# Interface mutations in a minibinder against a DUF3892 domain-containing protein

The target is a DUF3892 domain-containing protein.

Target sequence: MKATKIKMKPSCYISNNLVEIDEIFVIGCGNEGFFKKEVLHDYLLKNPCSIQVNIAPFPDLFPVVSSNNEKYVRSEPNSTTRDNLLSLPRT

Starting binder sequence: QHFNFSKKLIKKVKDILAKSPKLRKMFDKLKKKPLKEALREFALFTAAFAKFAKNDLENEEFFMLMYEIFRQ

Co-folded model of the target and the binder:
Amino acid sequence: MKATKIKMKPSCYISNNLVEIDEIFVIGCGNEGFFKKEVLHDYLLKNPCSIQVNIAPFPDLFPVVSSNNEKYVRSEPNSTTRDNLLSLPRT
Amino acid sequence: QHFNFSKKLIKKVKDILAKSPKLRKMFDKLKKKPLKEALREFALFTAAFAKFAKNDLENEEFFMLMYEIFRQ
Repeated sequence: MKATKIKMKPSCYISNNLVEIDEIFVIGCGNEGFFKKEVLHDYLLKNPCSIQVNIAPFPDLFPVVSSNNEKYVRSEPNSTTRDNLLSLPRT
Repeated sequence: QHFNFSKKLIKKVKDILAKSPKLRKMFDKLKKKPLKEALREFALFTAAFAKFAKNDLENEEFFMLMYEIFRQ
């Protein structure tokens, strides 16, 4: 499956903070749409490496928890300090 | 690809591990298995570490360092 778009939390459209992502658009195997980050977090715990960012080199998504116990997701690190999720189109 | 990490970050991580037996124990358990098999433990460890550091280390460079340490 591939992550193709992000939806930020209300009033956070220009944020570069991953925890401010509210929903992620996922495509694959006949089921596509926006999913809450918490739902994708729990899915990735059960299905490791099953979702990639749709930007080459297609890094895997990882389930993470903030210091405030908020479930979210990050992408596998690359040669940059910016997570590839934040490079996806925003709606 | 090999990431370059600041000496300040590396020192801070080492100092916190020396001060917290709980974090050290979690660190040592994570080192014993492939990261793919320990994603829940990895998520809990990184959150607990950031909380101990009072959010001073909740950033991209810290996540990159933790990923690099445990991906092997």

All structures and mutational effects described here are computed predictions, and none has been confirmed by experiment.

## Helix 3 and the surface around target Phe62

The first variant combines Lys36Leu and Lys51Leu in binder helix 3, and predicted affinity decreases relative to the starting design. Lys36 lies against target Pro48 and Cys49, whereas leucine keeps only Cys49. Position 51 remains at the fringe, near target Ser67. The salt bridge from binder Glu60 to target Arg74 also disappears, so the added hydrophobicity brings no new packing to offset what is lost. The starting sequence remains the working design.

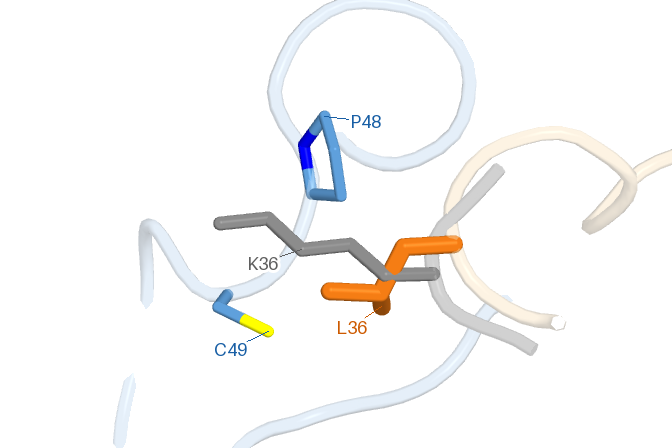
Lys36Leu beside target Pro48 and Cys49, with the old side chain in gray, the new one in orange and target residues in blue. Throughout, dashed lines are the polar contacts of just the one model drawn; the discussion ignores those that don't recur across predictions.

Leu35Val with Arg40Glu also gives a predicted loss. In the working design, Leu35 rests on target Phe62 and Arg40 on target Leu45, but the variant cannot be placed reliably on the target. Either the shorter reach of valine or the charge reversal at position 40 could be responsible.

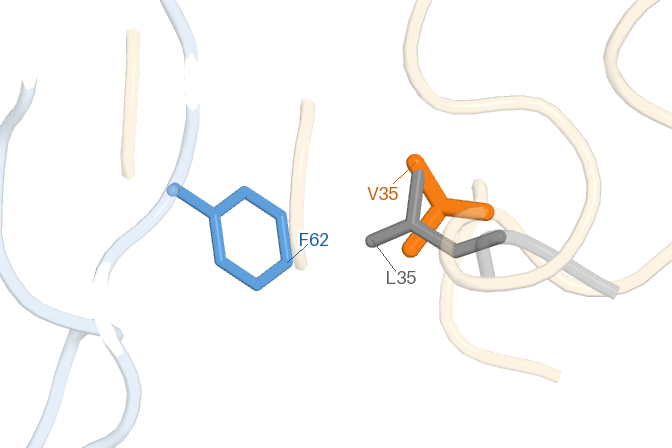
Leu35Val and target Phe62.

Arg40Met on its own decreases predicted affinity, and the modelled binding mode is again uncertain. Methionine could in principle replace the aliphatic stem of arginine against target Leu45. The result suggests that the charged end of the side chain matters too.

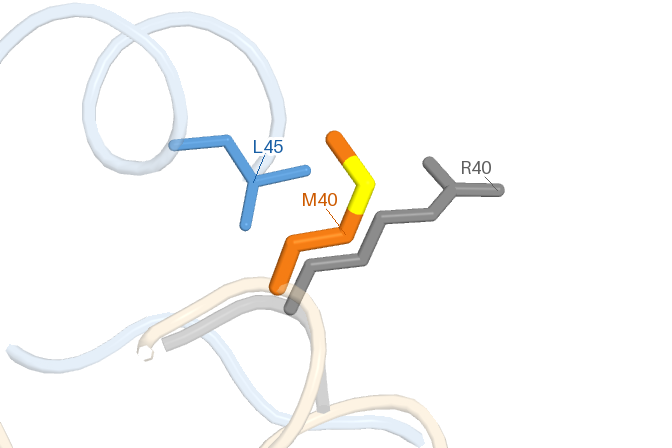
Arg40Met and target Leu45.

With Leu39Gln, predicted affinity is essentially unchanged. Leucine covers target Pro48, Phe62 and Pro63, while the more polar glutamine retains only Phe62. The binder shifts, losing the contacts of Phe3 with target Pro77 and Asn78 and of Ala43 with target Val64. In exchange, binder Arg40 hydrogen-bonds to the backbone of target Leu45, binder Phe42 meets target Phe62, and binder Asn59 meets target Ser66. These changes appear to cancel, and the mutation is not kept.

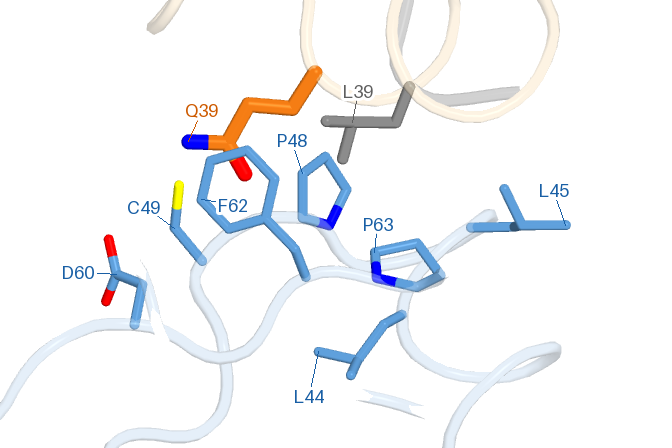
Leu39Gln among target Leu44, Leu45, Pro48, Cys49, Asp60, Phe62 and Pro63.

## Helix 4 and the periphery of the interface

Met64Asn, in binder helix 4, produces a predicted gain. Both side chains sit against target Pro77, so the contacts do not explain the difference. A small amide may suit this polar target loop better than a long hydrophobic side chain does. The Asn64 variant becomes the working design.

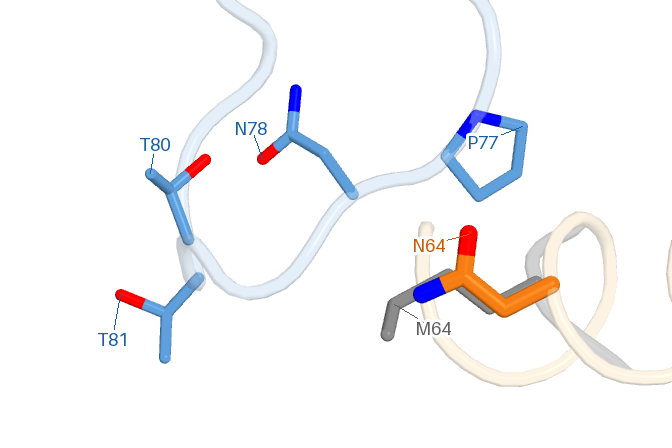
Met64Asn near target Pro77, Asn78, Thr80 and Thr81.

Predicted affinity decreases with Pro34Lys, in the binder loop just before helix 3. Neither residue makes a stable contact with the target, and the only addition elsewhere is packing between binder Phe63 and target Phe62. The cause may lie within the binder, since proline restricts the backbone and often favors the start of a helix.

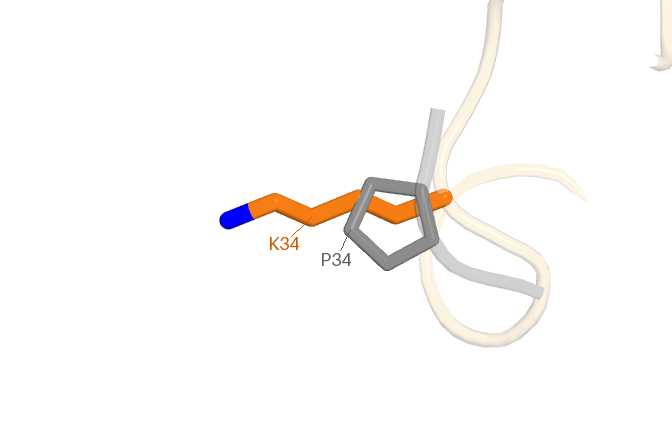
Pro34Lys, with no target residue close enough to be drawn.

Pairing Asp15Lys in helix 1 with Arg40Lys leads to a predicted loss. Position 15 stays away from the target, while Lys40 only grazes the target Leu45 that arginine rests on. Binder Phe63 again picks up target Phe62. Looser packing at position 40 and the charge reversal at position 15 are both possible causes.

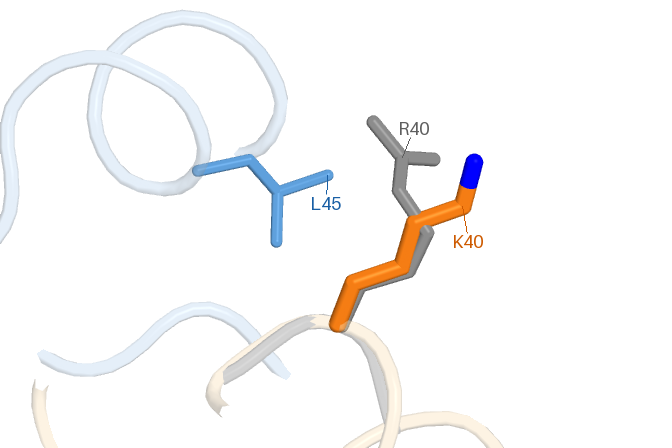
Arg40Lys and target Leu45.

Glu58Arg together with Glu60Phe causes a large predicted loss, with no dependable model of the complex. In the working design, Glu58 lies against target Ser66 and hydrogen-bonds to the backbone and side chain of target Ser67. Glu60 pairs with target Arg74, although it also sits near the like charge of target Asp83. Neither replacement can act as a carboxylate does, which plausibly undoes this polar attachment of helix 4, but their separate effects are unknown.

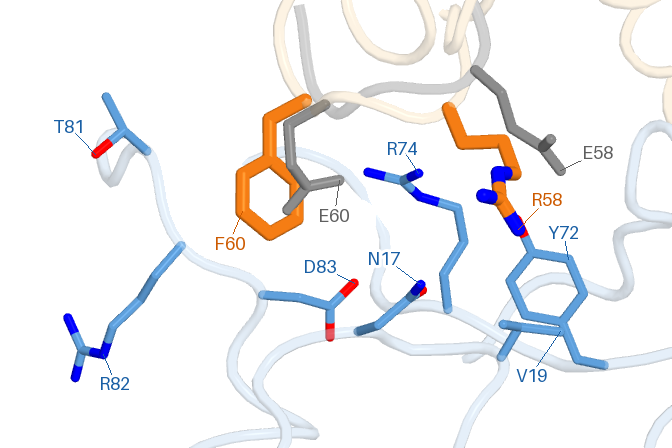
Glu60Phe and Glu58Arg with target Asn17, Val19, Tyr72, Arg74, Thr81, Arg82 and Asp83.

## Helix 3 and the region of target Pro48 and Asp60

When Pro34Lys is combined with Arg40Lys, predicted affinity decreases. Lys34 remains out of contact, and Lys40 this time keeps the packing on target Leu45. Binder Lys36 even forms salt bridges with target Asp60 and Glu76, and binder Ala50 reaches target Ser67. These additions do not account for a loss, but Pro34Lys is already unfavorable alone and may be so here.

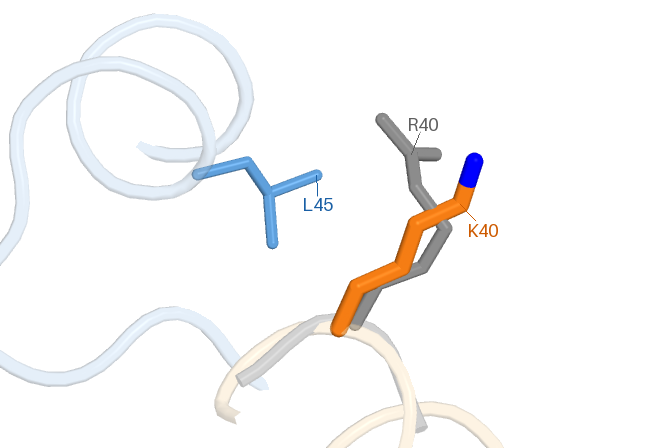
Arg40Lys beside target Leu45.

Leu39Gln, now made in the working design that carries Asn64, gives a predicted loss. Glutamine preserves the contacts of leucine with target Pro48, Phe62 and Pro63, and binder Phe63 gains target Phe62. However, binder Ala43 leaves target Val64, and binder Asn55 loses its hydrogen bond to target Ser67. A mutation that is neutral in one background can thus be costly in another, perhaps because the rest of the interface adjusts differently.

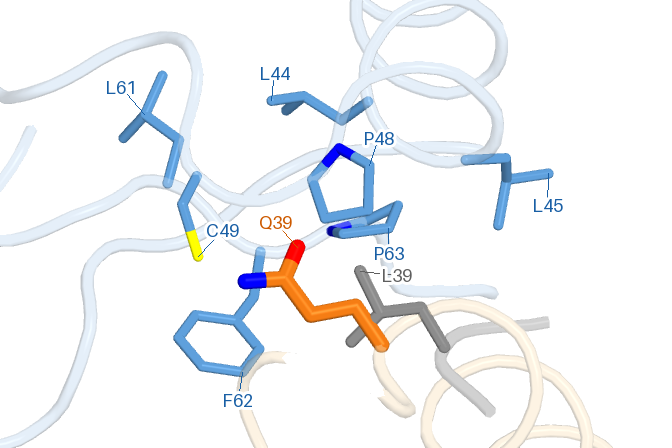
Leu39Gln among target Leu44, Leu45, Pro48, Cys49, Leu61, Phe62 and Pro63.

Leu39Arg with Arg40Lys increases predicted affinity. Arg39 gives up target Pro63 but lies along Pro48, Cys49 and Phe62 and forms a salt bridge with target Asp60, while Lys40 only brushes target Leu45. Arginine seems well matched to this site, with a stem for the nonpolar surface and a charged tip for the acid beside it.

The binder also shifts. Its Phe42 meets target Phe62, and its Asn59 contacts target Ser66 and hydrogen-bonds to the Ser67 backbone. Binder Phe3, Leu35 and Lys36 part from target Asn78, Phe62 and Cys49, respectively. The new salt bridge is an attractive explanation for the gain, but Leu39Arg is not tested alone. Both mutations enter the working design.

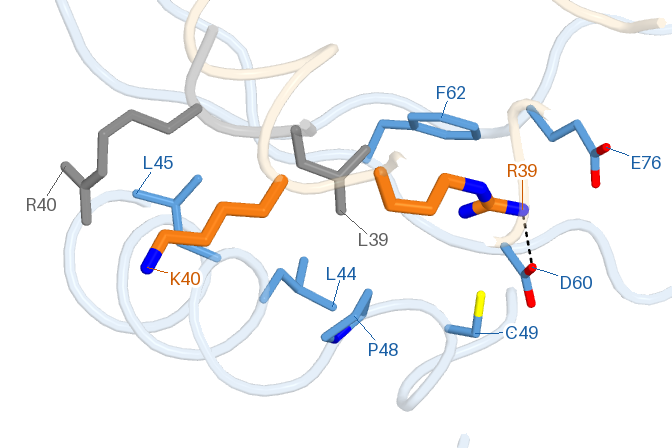
Leu39Arg and Arg40Lys with target Leu44, Leu45, Pro48, Cys49, Asp60, Phe62 and Glu76.

Arg39Thr with Glu60Asp results in a large predicted loss. Threonine touches target Pro48 and Pro63 but loses Cys49, Phe62 and the salt bridge to Asp60. In this working design, binder Glu60 contacts target Leu18, hydrogen-bonds to Tyr72 and pairs with Arg74, and the shorter aspartate keeps only the Arg74 pairing. As the binder moves, its Leu35 returns to target Phe62 and its Asn59 leaves target Ser66 and Ser67. Reduced reach at either mutated position could contribute.

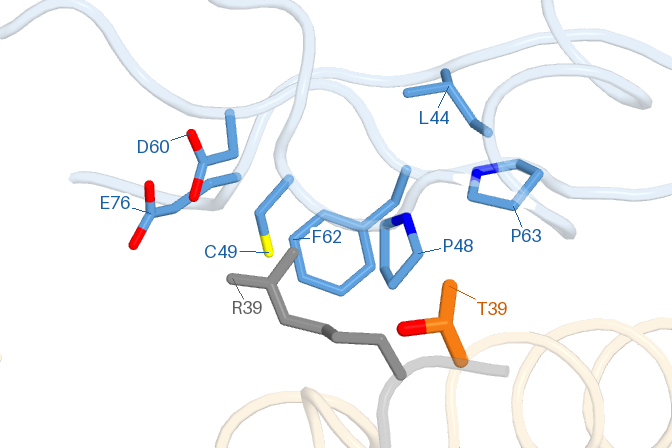
Arg39Thr with target Leu44, Pro48, Cys49, Asp60, Phe62, Pro63 and Glu76.

Predicted affinity decreases sharply with Glu37Lys in helix 3, although neither side chain engages the target consistently. The contact changes are in helix 4, where binder Asn59 loses target Ser66 and Ser67 and binder Glu60 loses target Leu18. Glu37 lies in a stretch rich in lysine and arginine, so reversing its charge may destabilize the binder locally. The contacts alone leave the size of the effect unexplained.

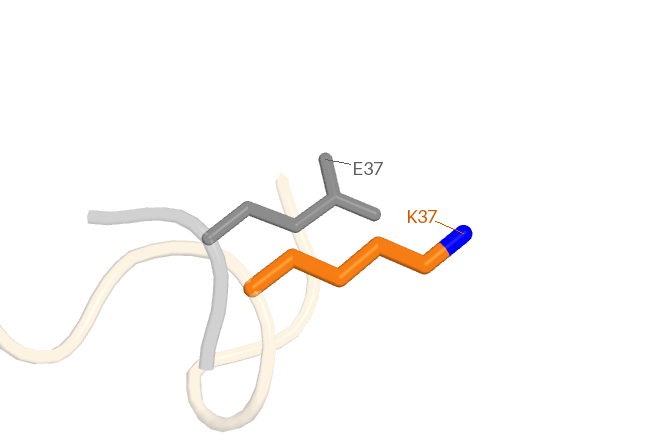
Glu37Lys, with no target residue close enough to be drawn.

## The edge at target Ser67 and the central surface

Ala53Phe, in the binder loop between helices 3 and 4, yields a predicted gain. Alanine has no stable target contact, and phenylalanine only skims target Ser67. Nearby, binder Asp56 gains a hydrogen bond to Ser67, and binder Asn59 trades target Ser66 and Ser67 for a hydrogen bond to the Val65 backbone. Binder Asn64 gains packing on target Pro77, while binder Glu60 loses target Leu18. The ring probably acts indirectly, by adjusting how the loop presents helix 4. Phe53 is carried into the working design.

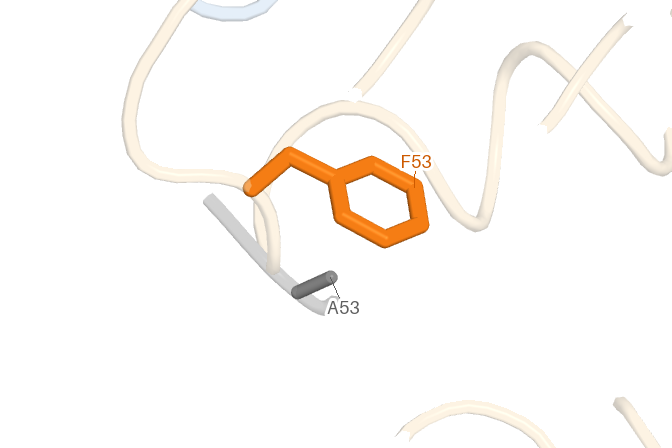
Ala53Phe, with the old binder laid onto the new pose and no target residue close enough to be drawn.

A large predicted loss follows from Phe3Met combined with Asn55Leu, and the position of the binder becomes uncertain. Phe3, in the N-terminal loop, rests on target Pro77, and Asn55 lies at the margin of target Ser67. Aromatic rings pack well against proline, so methionine may be a poor substitute. Leucine could equally disturb the loop leading into Asp56, and the variant does not distinguish these possibilities.

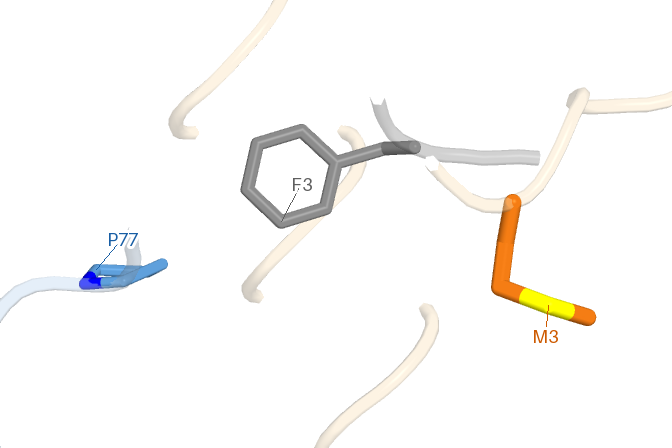
Phe3Met and target Pro77.

Phe53Tyr decreases predicted affinity. Both rings make only marginal contact with target Ser67, so the interface offers no clear explanation. The added hydroxyl may fit poorly where the ring sits in the binder.

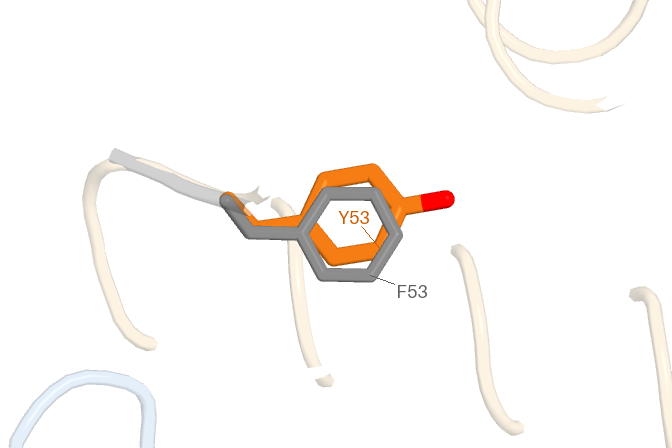
Phe53Tyr, with no target residue close enough to be drawn.

For Lys40Ile, the predicted loss is large. Isoleucine sits more firmly on target Leu45 than lysine does, binder Arg39 gains a salt bridge to target Glu76, and binder Lys54 and Asn59 reach target Ser67 and Ser66. However, the hydrogen bonds from binder Asp56, Asn59 and Asn64 to target Ser67, Val65 and Arg74, respectively, all disappear. Closer packing at position 40 apparently cannot repay this. As with Arg40Met, a nonpolar side chain fares worse than a basic one.

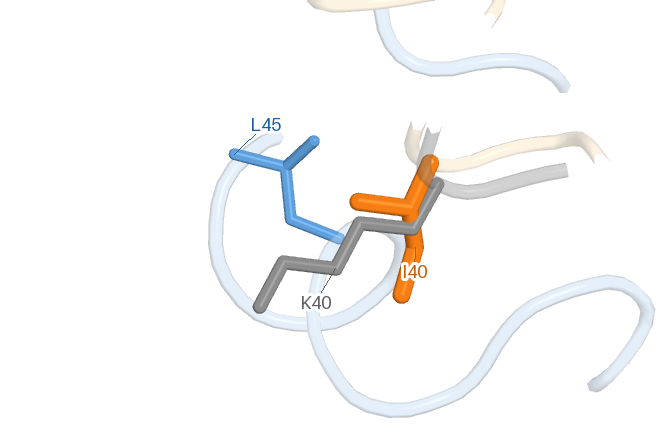
Lys40Ile and target Leu45.

Phe63Tyr in helix 4 strongly decreases predicted affinity. Either ring lies against target Phe62, Val64, Arg74 and Pro77, so the contacts do not reveal the cause. One possibility is that the hydroxyl crowds this central site or is buried without a hydrogen-bonding partner.

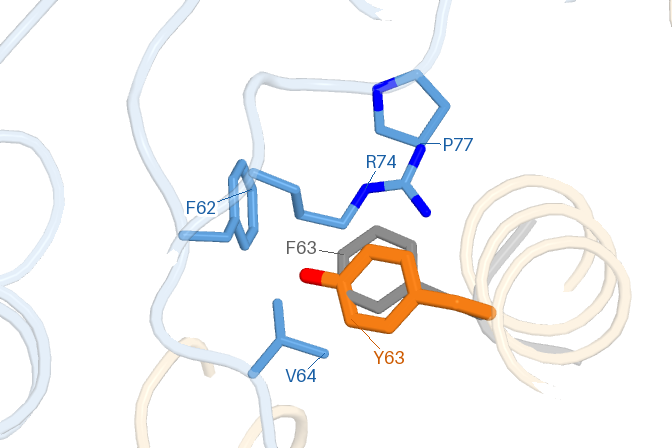
Phe63Tyr among target Phe62, Val64, Arg74 and Pro77.

Arg39Gln with Glu60Asp gives a large predicted loss. Glutamine keeps the packing on target Pro48, Cys49 and Phe62 but cannot form the salt bridge to target Asp60. Aspartate at binder position 60 pairs with target Arg74, which Glu60 only approaches in this working design. Binder Lys54 and Asn59 gain contacts around target Ser66 and Ser67, yet the Asp56, Asn59 and Asn64 hydrogen bonds lost with Lys40Ile vanish here too. The outcome is consistent with a role for the charge of Arg39, although both variants that remove it also carry Glu60Asp.

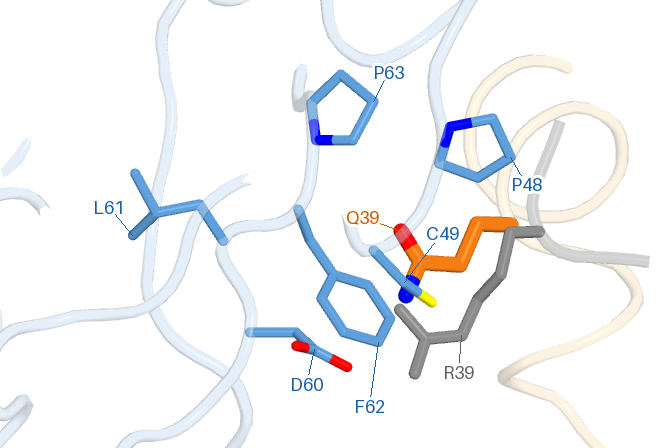
Arg39Gln with target Pro48, Cys49, Asp60, Leu61, Phe62 and Pro63.

## The final design and the preferences of the target

The best design overall carries Leu39Arg, Arg40Lys, Ala53Phe and Met64Asn. It shows a large predicted gain over the starting design, and its interface is modelled with confidence.

Final binder sequence: QHFNFSKKLIKKVKDILAKSPKLRKMFDKLKKKPLKEARKEFALFTAAFAKFFKNDLENEEFFNLMYEIFRQ

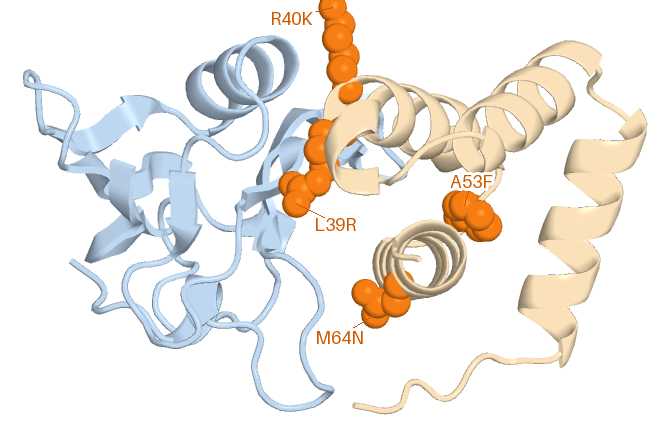
The final complex, with the target in pale blue, the binder in pale orange and the side chains that differ from the start as orange spheres.

The predictions favor an aromatic center over target Phe62, Val64 and Pro77. Binder Phe63 spans these residues, supported by Phe42 on target Phe62, Phe3 on target Pro77, and Tyr67, which contacts both and hydrogen-bonds to target Glu76. Binder Ala47 adds a small nonpolar contact with target Val65. Of these positions, only 63 is tested alone, and it prefers phenylalanine to tyrosine.

Around this center, the predictions favor polar side chains that match their partners. Binder Arg39 combines packing on target Pro48, Cys49 and Phe62 with a salt bridge to target Asp60. In helix 4, Asp56, Asn59 and Asn64 hydrogen-bond to target Ser67, the Val65 backbone and Arg74, respectively. A basic residue at binder position 40 and phenylalanine at 53 are favored despite little direct contact.

The predictions disfavor nonpolar residues at binder position 40, tyrosine at 53 or 63, and lysine in place of Pro34 or Glu37. Replacing Glu58 and Glu60 together, or shortening both Arg39 and Glu60, carries a large predicted cost. Several losses come with new contacts at or near the mutated site, so a change is best judged by its predicted effect on the whole interface.